# Shaping a minibinder for an ApaG domain

The binder covered a patch of β-strands and neighbouring loops on an ApaG domain from Verrucomicrobiae, including the loop at the domain's N terminus. This surface mixes aromatic and aliphatic side chains with small polar ones. All structures and binding outcomes here were predicted by computation, and none came from an assay.

Target sequence: MYMPNLTAPADRPHPFVYFITIRNGSSLTVTVRARKWVVRQGNGEVIVVEGDGVVGQFPRLEPGGEFSYNSCHTVSHSGEAGGAYFVDTDDGQRFSVRIPPFRLELPQWV

Starting minibinder, 84 residues: MKLIDTFTVNYKDEEYIIFLLDGGLLIYDGKYNRMLFFDKEKKRFLPSNSKIKFTKEEIKEVLKKAKGPKELNEIIKLVEEYLK

The two are predicted to dock like this:
Amino acid sequence: MYMPNLTAPADRPHPFVYFITIRNGSSLTVTVRARKWVVRQGNGEVIVVEGDGVVGQFPRLEPGGEFSYNSCHTVSHSGEAGGAYFVDTDDGQRFSVRIPPFRLELPQWV
Amino acid sequence: MKLIDTFTVNYKDEEYIIFLLDGGLLIYDGKYNRMLFFDKEKKRFLPSNSKIKFTKEEIKEVLKKAKGPKELNEIIKLVEEYLK
């Protein structure tokens, strides 16, 4: 969702608020320990955002559990946001979970 | 999720923006660049990554000053119930 009223840096002046629900459809209890976002802009530039947890938390999700949060990407051009979450299972395995890509479309008058 | 309307509120010399969405309310404070979303279906605030958290008093006072249509007032009631 394009929200031009939010504060953004001068080199990426266009804020997009997004809403995520992470659902554990597996039979294992998992903990979300990190995320990596890749935003591919229409001008060919790529923005990478990565860090520990999500929204300052490390959600632990039992089978069928979910965690909902909201955040913001700032961009200079229309683009596509995607990436991965990195999860640990209680039995010590590590997996990556793909984030289905979604569009960040600026209005034509911007 | 779609934006329905926008309301500006001043509290303690800060300007807050309340975005009425079809799924809830987004409270924004540009001074600290913080936002907080109340999901009307889940009847709770969603976590977001802000360095300075909104206080319960701050939320109550800002929403008390927001005047608008029936839909806004209904979600404000849900927020007030959650904060009890």
């Amino acid at each position: 969702m394009y929200m031009p009223n939010l504060t953004a840096p001068a080199d990426r002046p266009h804020p997009f608020v997004y809403f995520i629900t992470i659902r554990n459809g597996s039979s294992l209890t998992v903990t979300v320990r990190a995320r990596k976002w890749v935003v591919r802009q229409g001008n060919g530039e790529v923005i990478v955002v990565e860090g520990d947890g999500v929204v300052g938390q490390f959600p632990r999700l039992e089978p069928g559990g979910e965690f909902s949060y909201n955040s913001c990407h700032t961009v200079s051009h229309s683009g596509e946001a995607g990436g991965a979450y990195f999860v640990d299972t209680d039995d010590g395995q590590r997996f990556s979970v793909r984030i289905p890509p979604f569009r960040l479309e600026l209005p034509q008058w911007v | 999720m779609k934006l329905i309307d926008t309301f500006t509120v001043n509290y303690k010399d800060e300007e807050y923006i309340i975005f009425l969405l079809d799924g809830g309310l987004l409270i924004y404070d540009g001074k600290y660049n913080r936002m907080l979303f109340f999901d009307k279906e889940k009847k709770r605030f969603l976590p977001s990554n802000s360095k300075i958290k909104f206080t319960k008093e701050e939320i109550k006072e800002v929403l008390k000053k927001a005047k608008g249509p029936k839909e806004l007032n209904e979600i404000i009631k849900l927020v007030e119930e959650y904060l009890k």

Each design was made from, and compared with, the best design so far, called the template.

## Design 1

Y to L at position 28, L to A at position 46 and P to S at position 47 were predicted to weaken binding greatly. In the template, Y28 on the binder's third strand lay against target L6 and hydrogen-bonded to T7. Binder loop residues L46 and P47 covered target Q57 and F67 through Y69. Smaller side chains may have stripped both patches, but the variant could not be placed reliably on the target.

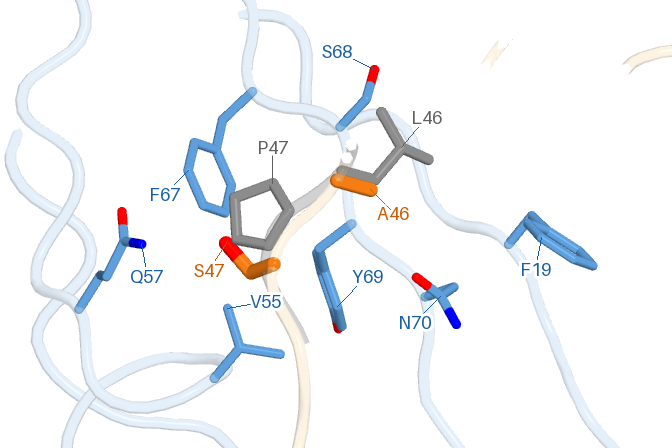
P to S at position 47 and L to A at position 46, overlaid on the template's pose near target Q57 and F67 through N70, with old side chains gray, new ones orange and target residues blue. Each close-up shows one of several predicted models, with close polar atoms joined by dashes; the text goes by what most predictions agree on, which may be fewer bonds.

## Design 2

N to A at position 33 and S to E at position 48 were also predicted to weaken binding sharply. Binder N33, on the fourth strand, had rested on target T7, while loop residue S48 only grazed target V55 and N70. No dependable pose emerged, and either the trimmed side chain or the added charge could have been responsible.

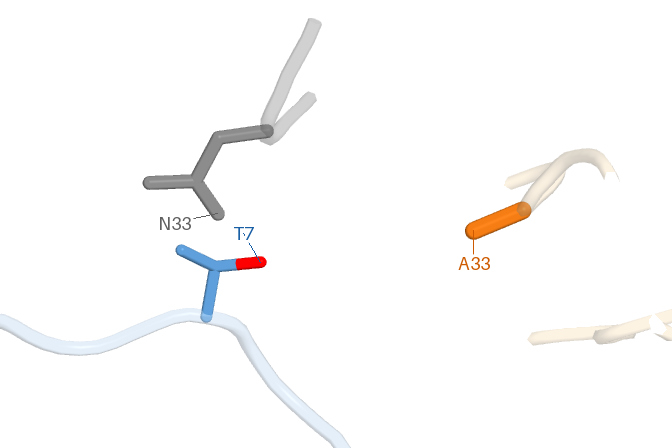
N to A at position 33, overlaid on the template's pose beside target T7.

## Design 3

With M to V at position 1 and M to H at position 35, predicted binding became much weaker. The binder's M1 had touched target F19, and its fourth-strand M35 had lain against target V17 and S71. A polar ring may fit there less well than flexible methionine, although the new binding geometry was uncertain.

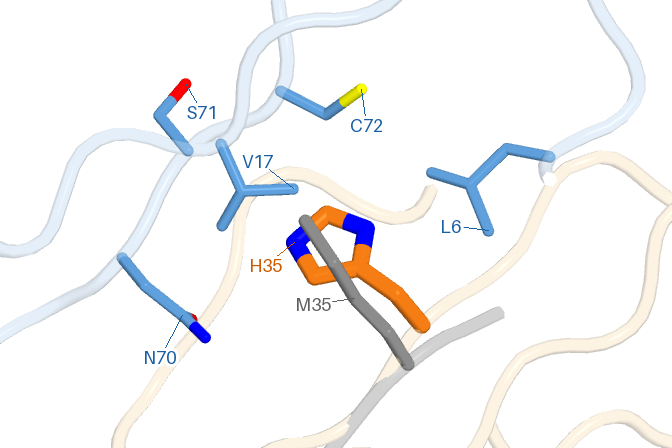
M to H at position 35, near target L6, V17 and S71.

## Design 4

Y to W at position 28 and N to D at position 33 were predicted to weaken binding substantially. Binder W28 touched target N5 and L6 but lacked tyrosine's hydrogen bonds to T7, and binder F19 lost target L6. Binder D33 still met target T7. The missing hydroxyl was a plausible cause, as were the larger ring and the new charge.

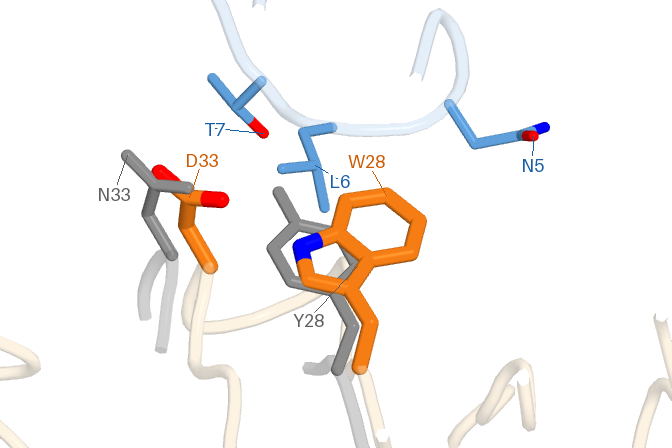
Y to W at position 28 and N to D at position 33, beside target N5, L6 and T7.

## Design 5

I to L at position 17, Y to L at position 28 and P to A at position 47 greatly weakened predicted binding and left the pose unresolved. Binder I17, on the second strand, had contacted target N5. Leucine could not supply tyrosine's hydroxyl, and alanine may have loosened a loop that proline had stiffened.

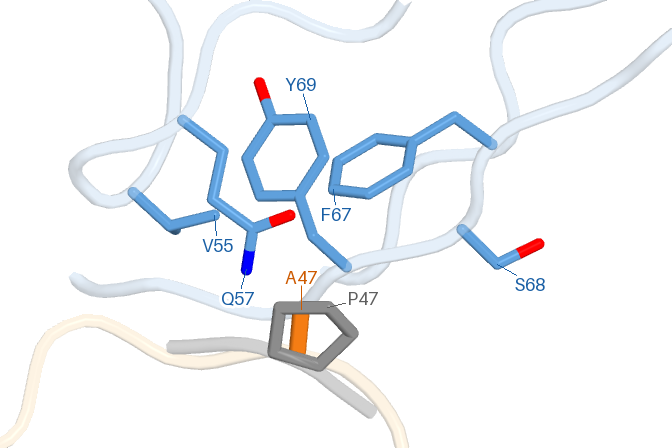
P to A at position 47, near target V55, Q57 and F67.

## Design 6

F to Y at position 19 and M to L at position 35 were predicted to weaken binding, though less severely. The binder's second-strand F19 had spanned target M3, N5 and L6, whereas tyrosine kept only M3. Binder L35 held target V17 but lost S71, and binder P47 lost target Q57. Even these conservative edits apparently disturbed the fit.

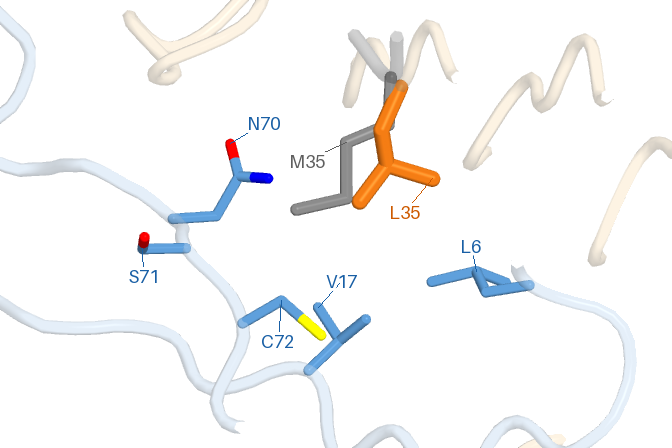
M to L at position 35, near target V17, S71 and C72.

## Design 7

L to H at position 46 and G to K at position 68 were predicted to strengthen binding, and both entered the template. Binder H46 preserved leucine's packing against target S68 and Y69 and added hydrogen bonds to N70, including its backbone. Binder K42 traded packing for a hydrogen bond with target S68, while binder P47 gained target V55 but lost its backbone bond to N70.

Histidine can both pack and hydrogen-bond, which probably suited this partly polar strand. Binder K68 made no lasting target contact, but replacing glycine could have steadied its helix, so neither edit could take sole credit.

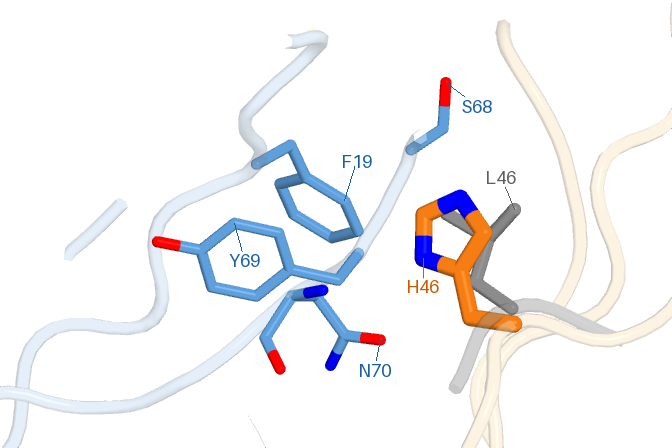
L to H at position 46, beside target S68, Y69 and N70.

## Design 8

L to V at position 26, M to Q at position 35 and F to Y at position 37 were predicted to weaken binding markedly. The original strand residues had covered target M3, V17 and S71, and F19. Shorter or more polar replacements may have suited this mostly hydrophobic surface poorly, but no reliable pose was available to show it.

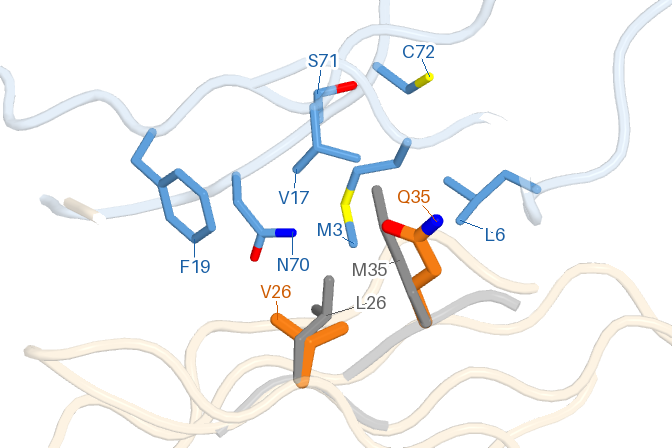
M to Q at position 35 and L to V at position 26, overlaid on the template's pose near target M3, V17 and S71.

## Design 9

After K to N at position 42 and P to V at position 47, predicted binding weakened steeply. Binder N42 lost lysine's salt bridge to target E66 and hydrogen bond to S68. Binder V47 kept target V55 and F67 and gained a backbone bond to S68, but lost Q57. Binder I17, L21 and H46 also lost contacts, suggesting a shift across the interface.

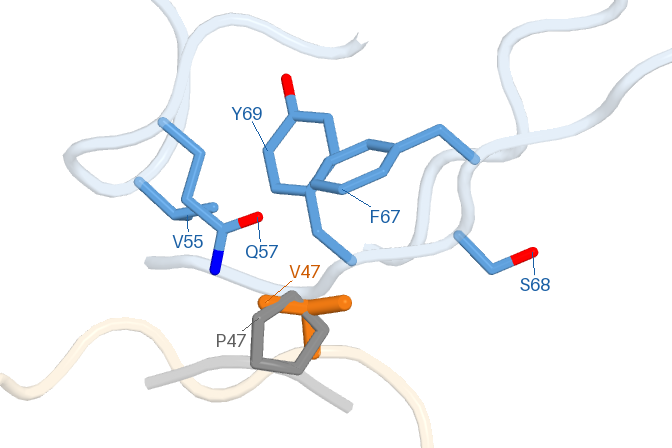
P to V at position 47, near target V55, Q57, F67 and S68.

## Design 10

F to I at position 19 and H to Q at position 46 were predicted to weaken binding greatly. Glutamine reproduced histidine's contacts, whereas binder I19 kept target M3 but lost N5 and L6. This echoed design 6 and pointed toward the loss of phenylalanine, without isolating it.

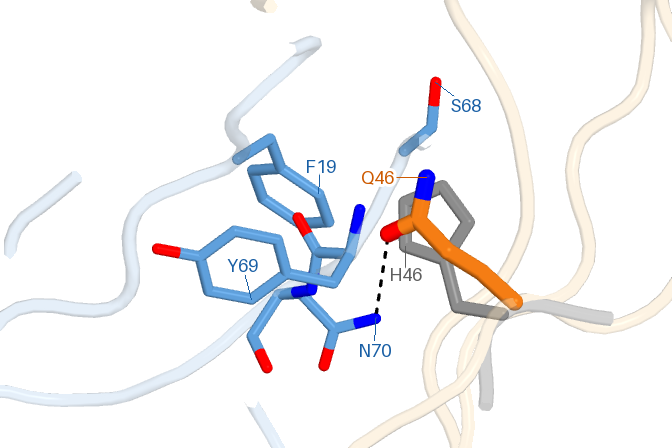
H to Q at position 46, beside target S68, Y69 and N70.

## Design 11

F to S at position 19, Y to L at position 28 and N to T at position 33 gave far weaker predicted binding. All the replaced residues had met the target's N-terminal loop. Removing both aromatic rings probably left that loop little to rest on, though the modelled complex was too uncertain to confirm this.

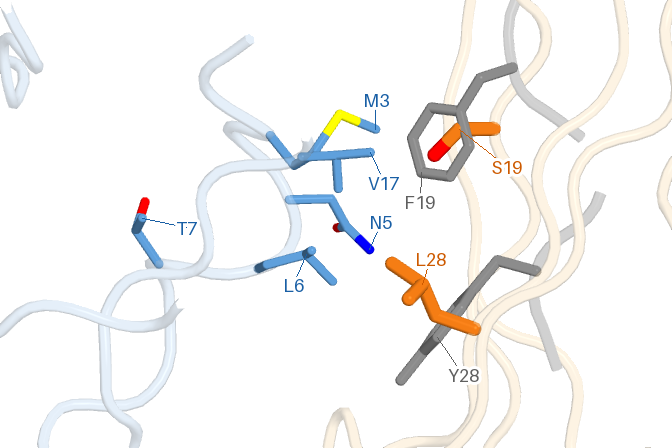
Y to L at position 28 and F to S at position 19, near target M3, N5, L6 and T7.

## Design 12

N to Q at position 33, M to I at position 35 and H to F at position 46 were predicted to weaken binding severely, and no trustworthy pose resulted. Phenylalanine could not make histidine's side-chain hydrogen bonds to target N70, and branched isoleucine may have fitted poorly against target V17.

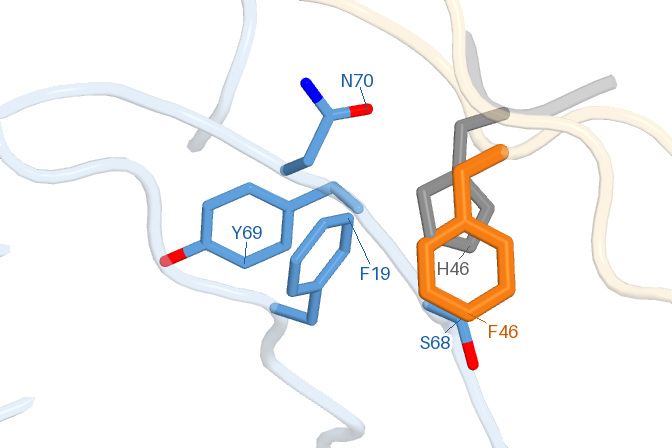
H to F at position 46, beside target S68, Y69 and N70.

## Design 13

F to L at position 37 and H to L at position 46 weakened predicted binding by a wide margin. Binder L37 retained target F19 and added N70, but binder L46 kept only target S68. The hydrogen bond from binder K42 to target S68 disappeared, as did the contact between binder P47 and target V55. This supported a role for histidine, although the lost phenyl ring may also have mattered.

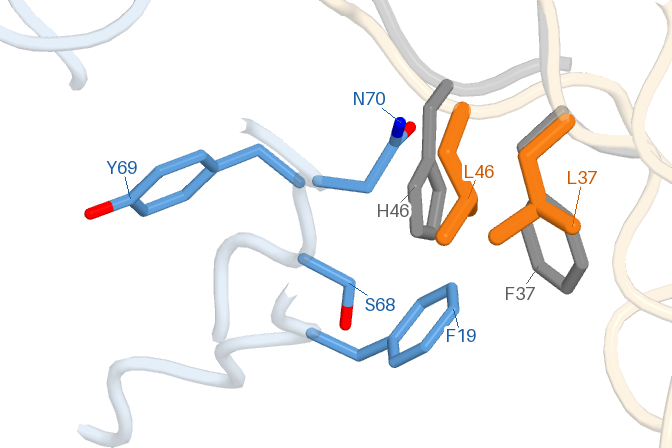
H to L at position 46 and F to L at position 37, near target F19 and S68 through N70.

## Design 14

M to R at position 1 and L to R at position 21 were predicted to weaken binding drastically. Both original residues had touched target F19, and the binder's second-strand L21 also met target M1. The pose was uncertain, but burying charges against these nonpolar groups was probably costly.

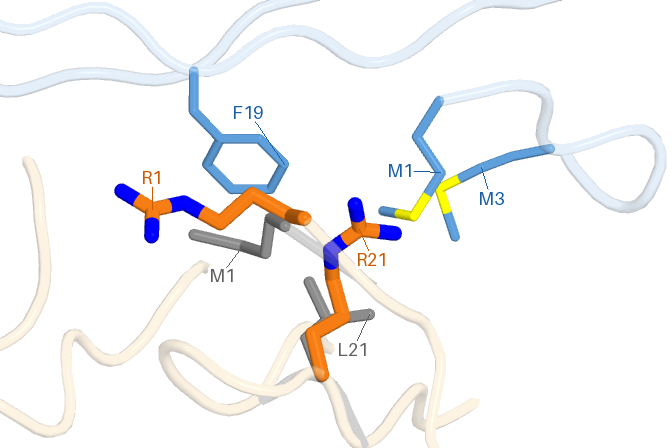
L to R at position 21 and M to R at position 1, overlaid on the template's pose near target M1, M3 and F19.

## Design 15

G to P at position 30, K to L at position 42 and P to F at position 69 were predicted to strengthen binding, and all three loop edits were carried forward. Binder P30, like glycine, only brushed target T7, and binder F69 had no stable target contact. Binder L42 gave up the salt bridge to target E66 and merely skimmed S68, while binder I17 lost target N5. These contacts did not explain the gain, which might have come from altered loop conformations.

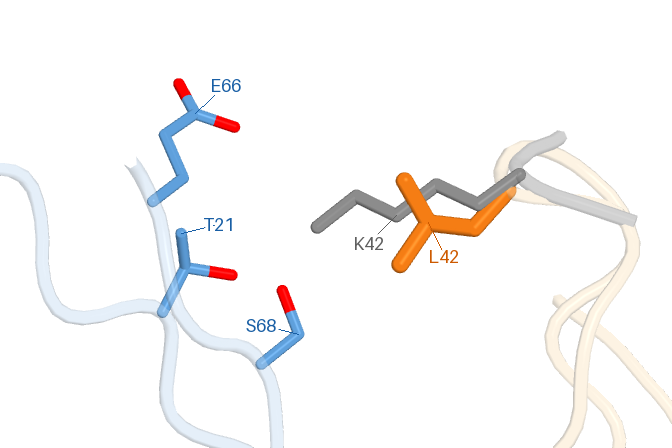
K to L at position 42, near target T21, E66 and S68.

## Design 16

S to T at position 48 was predicted to strengthen binding and was kept. Both residues only grazed target V55, so the contacts offered no explanation. Threonine's branching may have restrained the loop carrying binder H46 and P47.

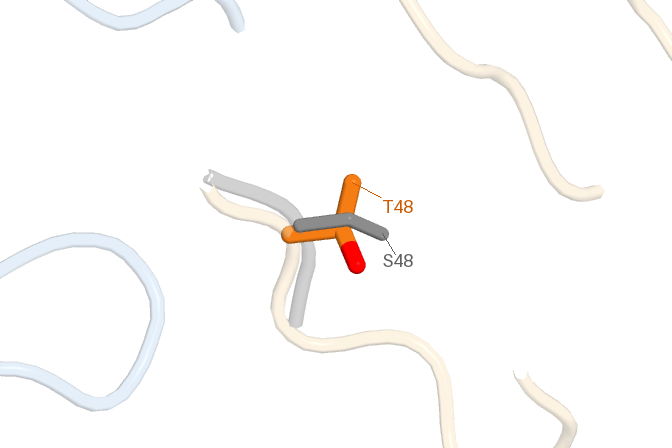
S to T at position 48, with no target residue close enough to be drawn.

## The resulting binder

Design 16 was the best overall, with a confidently modelled interface and much stronger predicted binding than the start. It carried the new residues P30, L42, H46, T48, K68 and F69.

Final sequence: MKLIDTFTVNYKDEEYIIFLLDGGLLIYDPKYNRMLFFDKELKRFHPTNSKIKFTKEEIKEVLKKAKKFKELNEIIKLVEEYLK

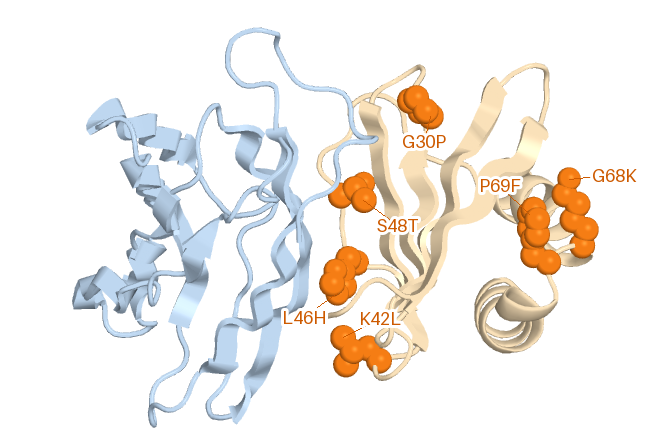
The final complex, with the target pale blue, the binder pale orange and side chains differing from the start as orange spheres.

## What this target wants

The predictions favored aromatic residues against the target's N-terminal loop: binder F19 across target M3, N5 and L6, and binder Y28 hydrogen-bonding to target T7, where binder N33 also rested. They favored keeping the hydrophobic binder residues M1, L21, L26, M35 and F37 over target M1, M3, V17 and F19. Along target F67 through N70, they favored a binder loop with histidine at 46 for packing and hydrogen bonding, proline at 47 and threonine at 48. The salt bridge to target E66 appeared dispensable.

Only the threonine edit was tested alone, so the other preferences were inferred from combinations. Within that limit, the predictions argued against replacing the interface aromatics or P47, reshaping binder M35, and putting polar or charged side chains into the binder's hydrophobic face.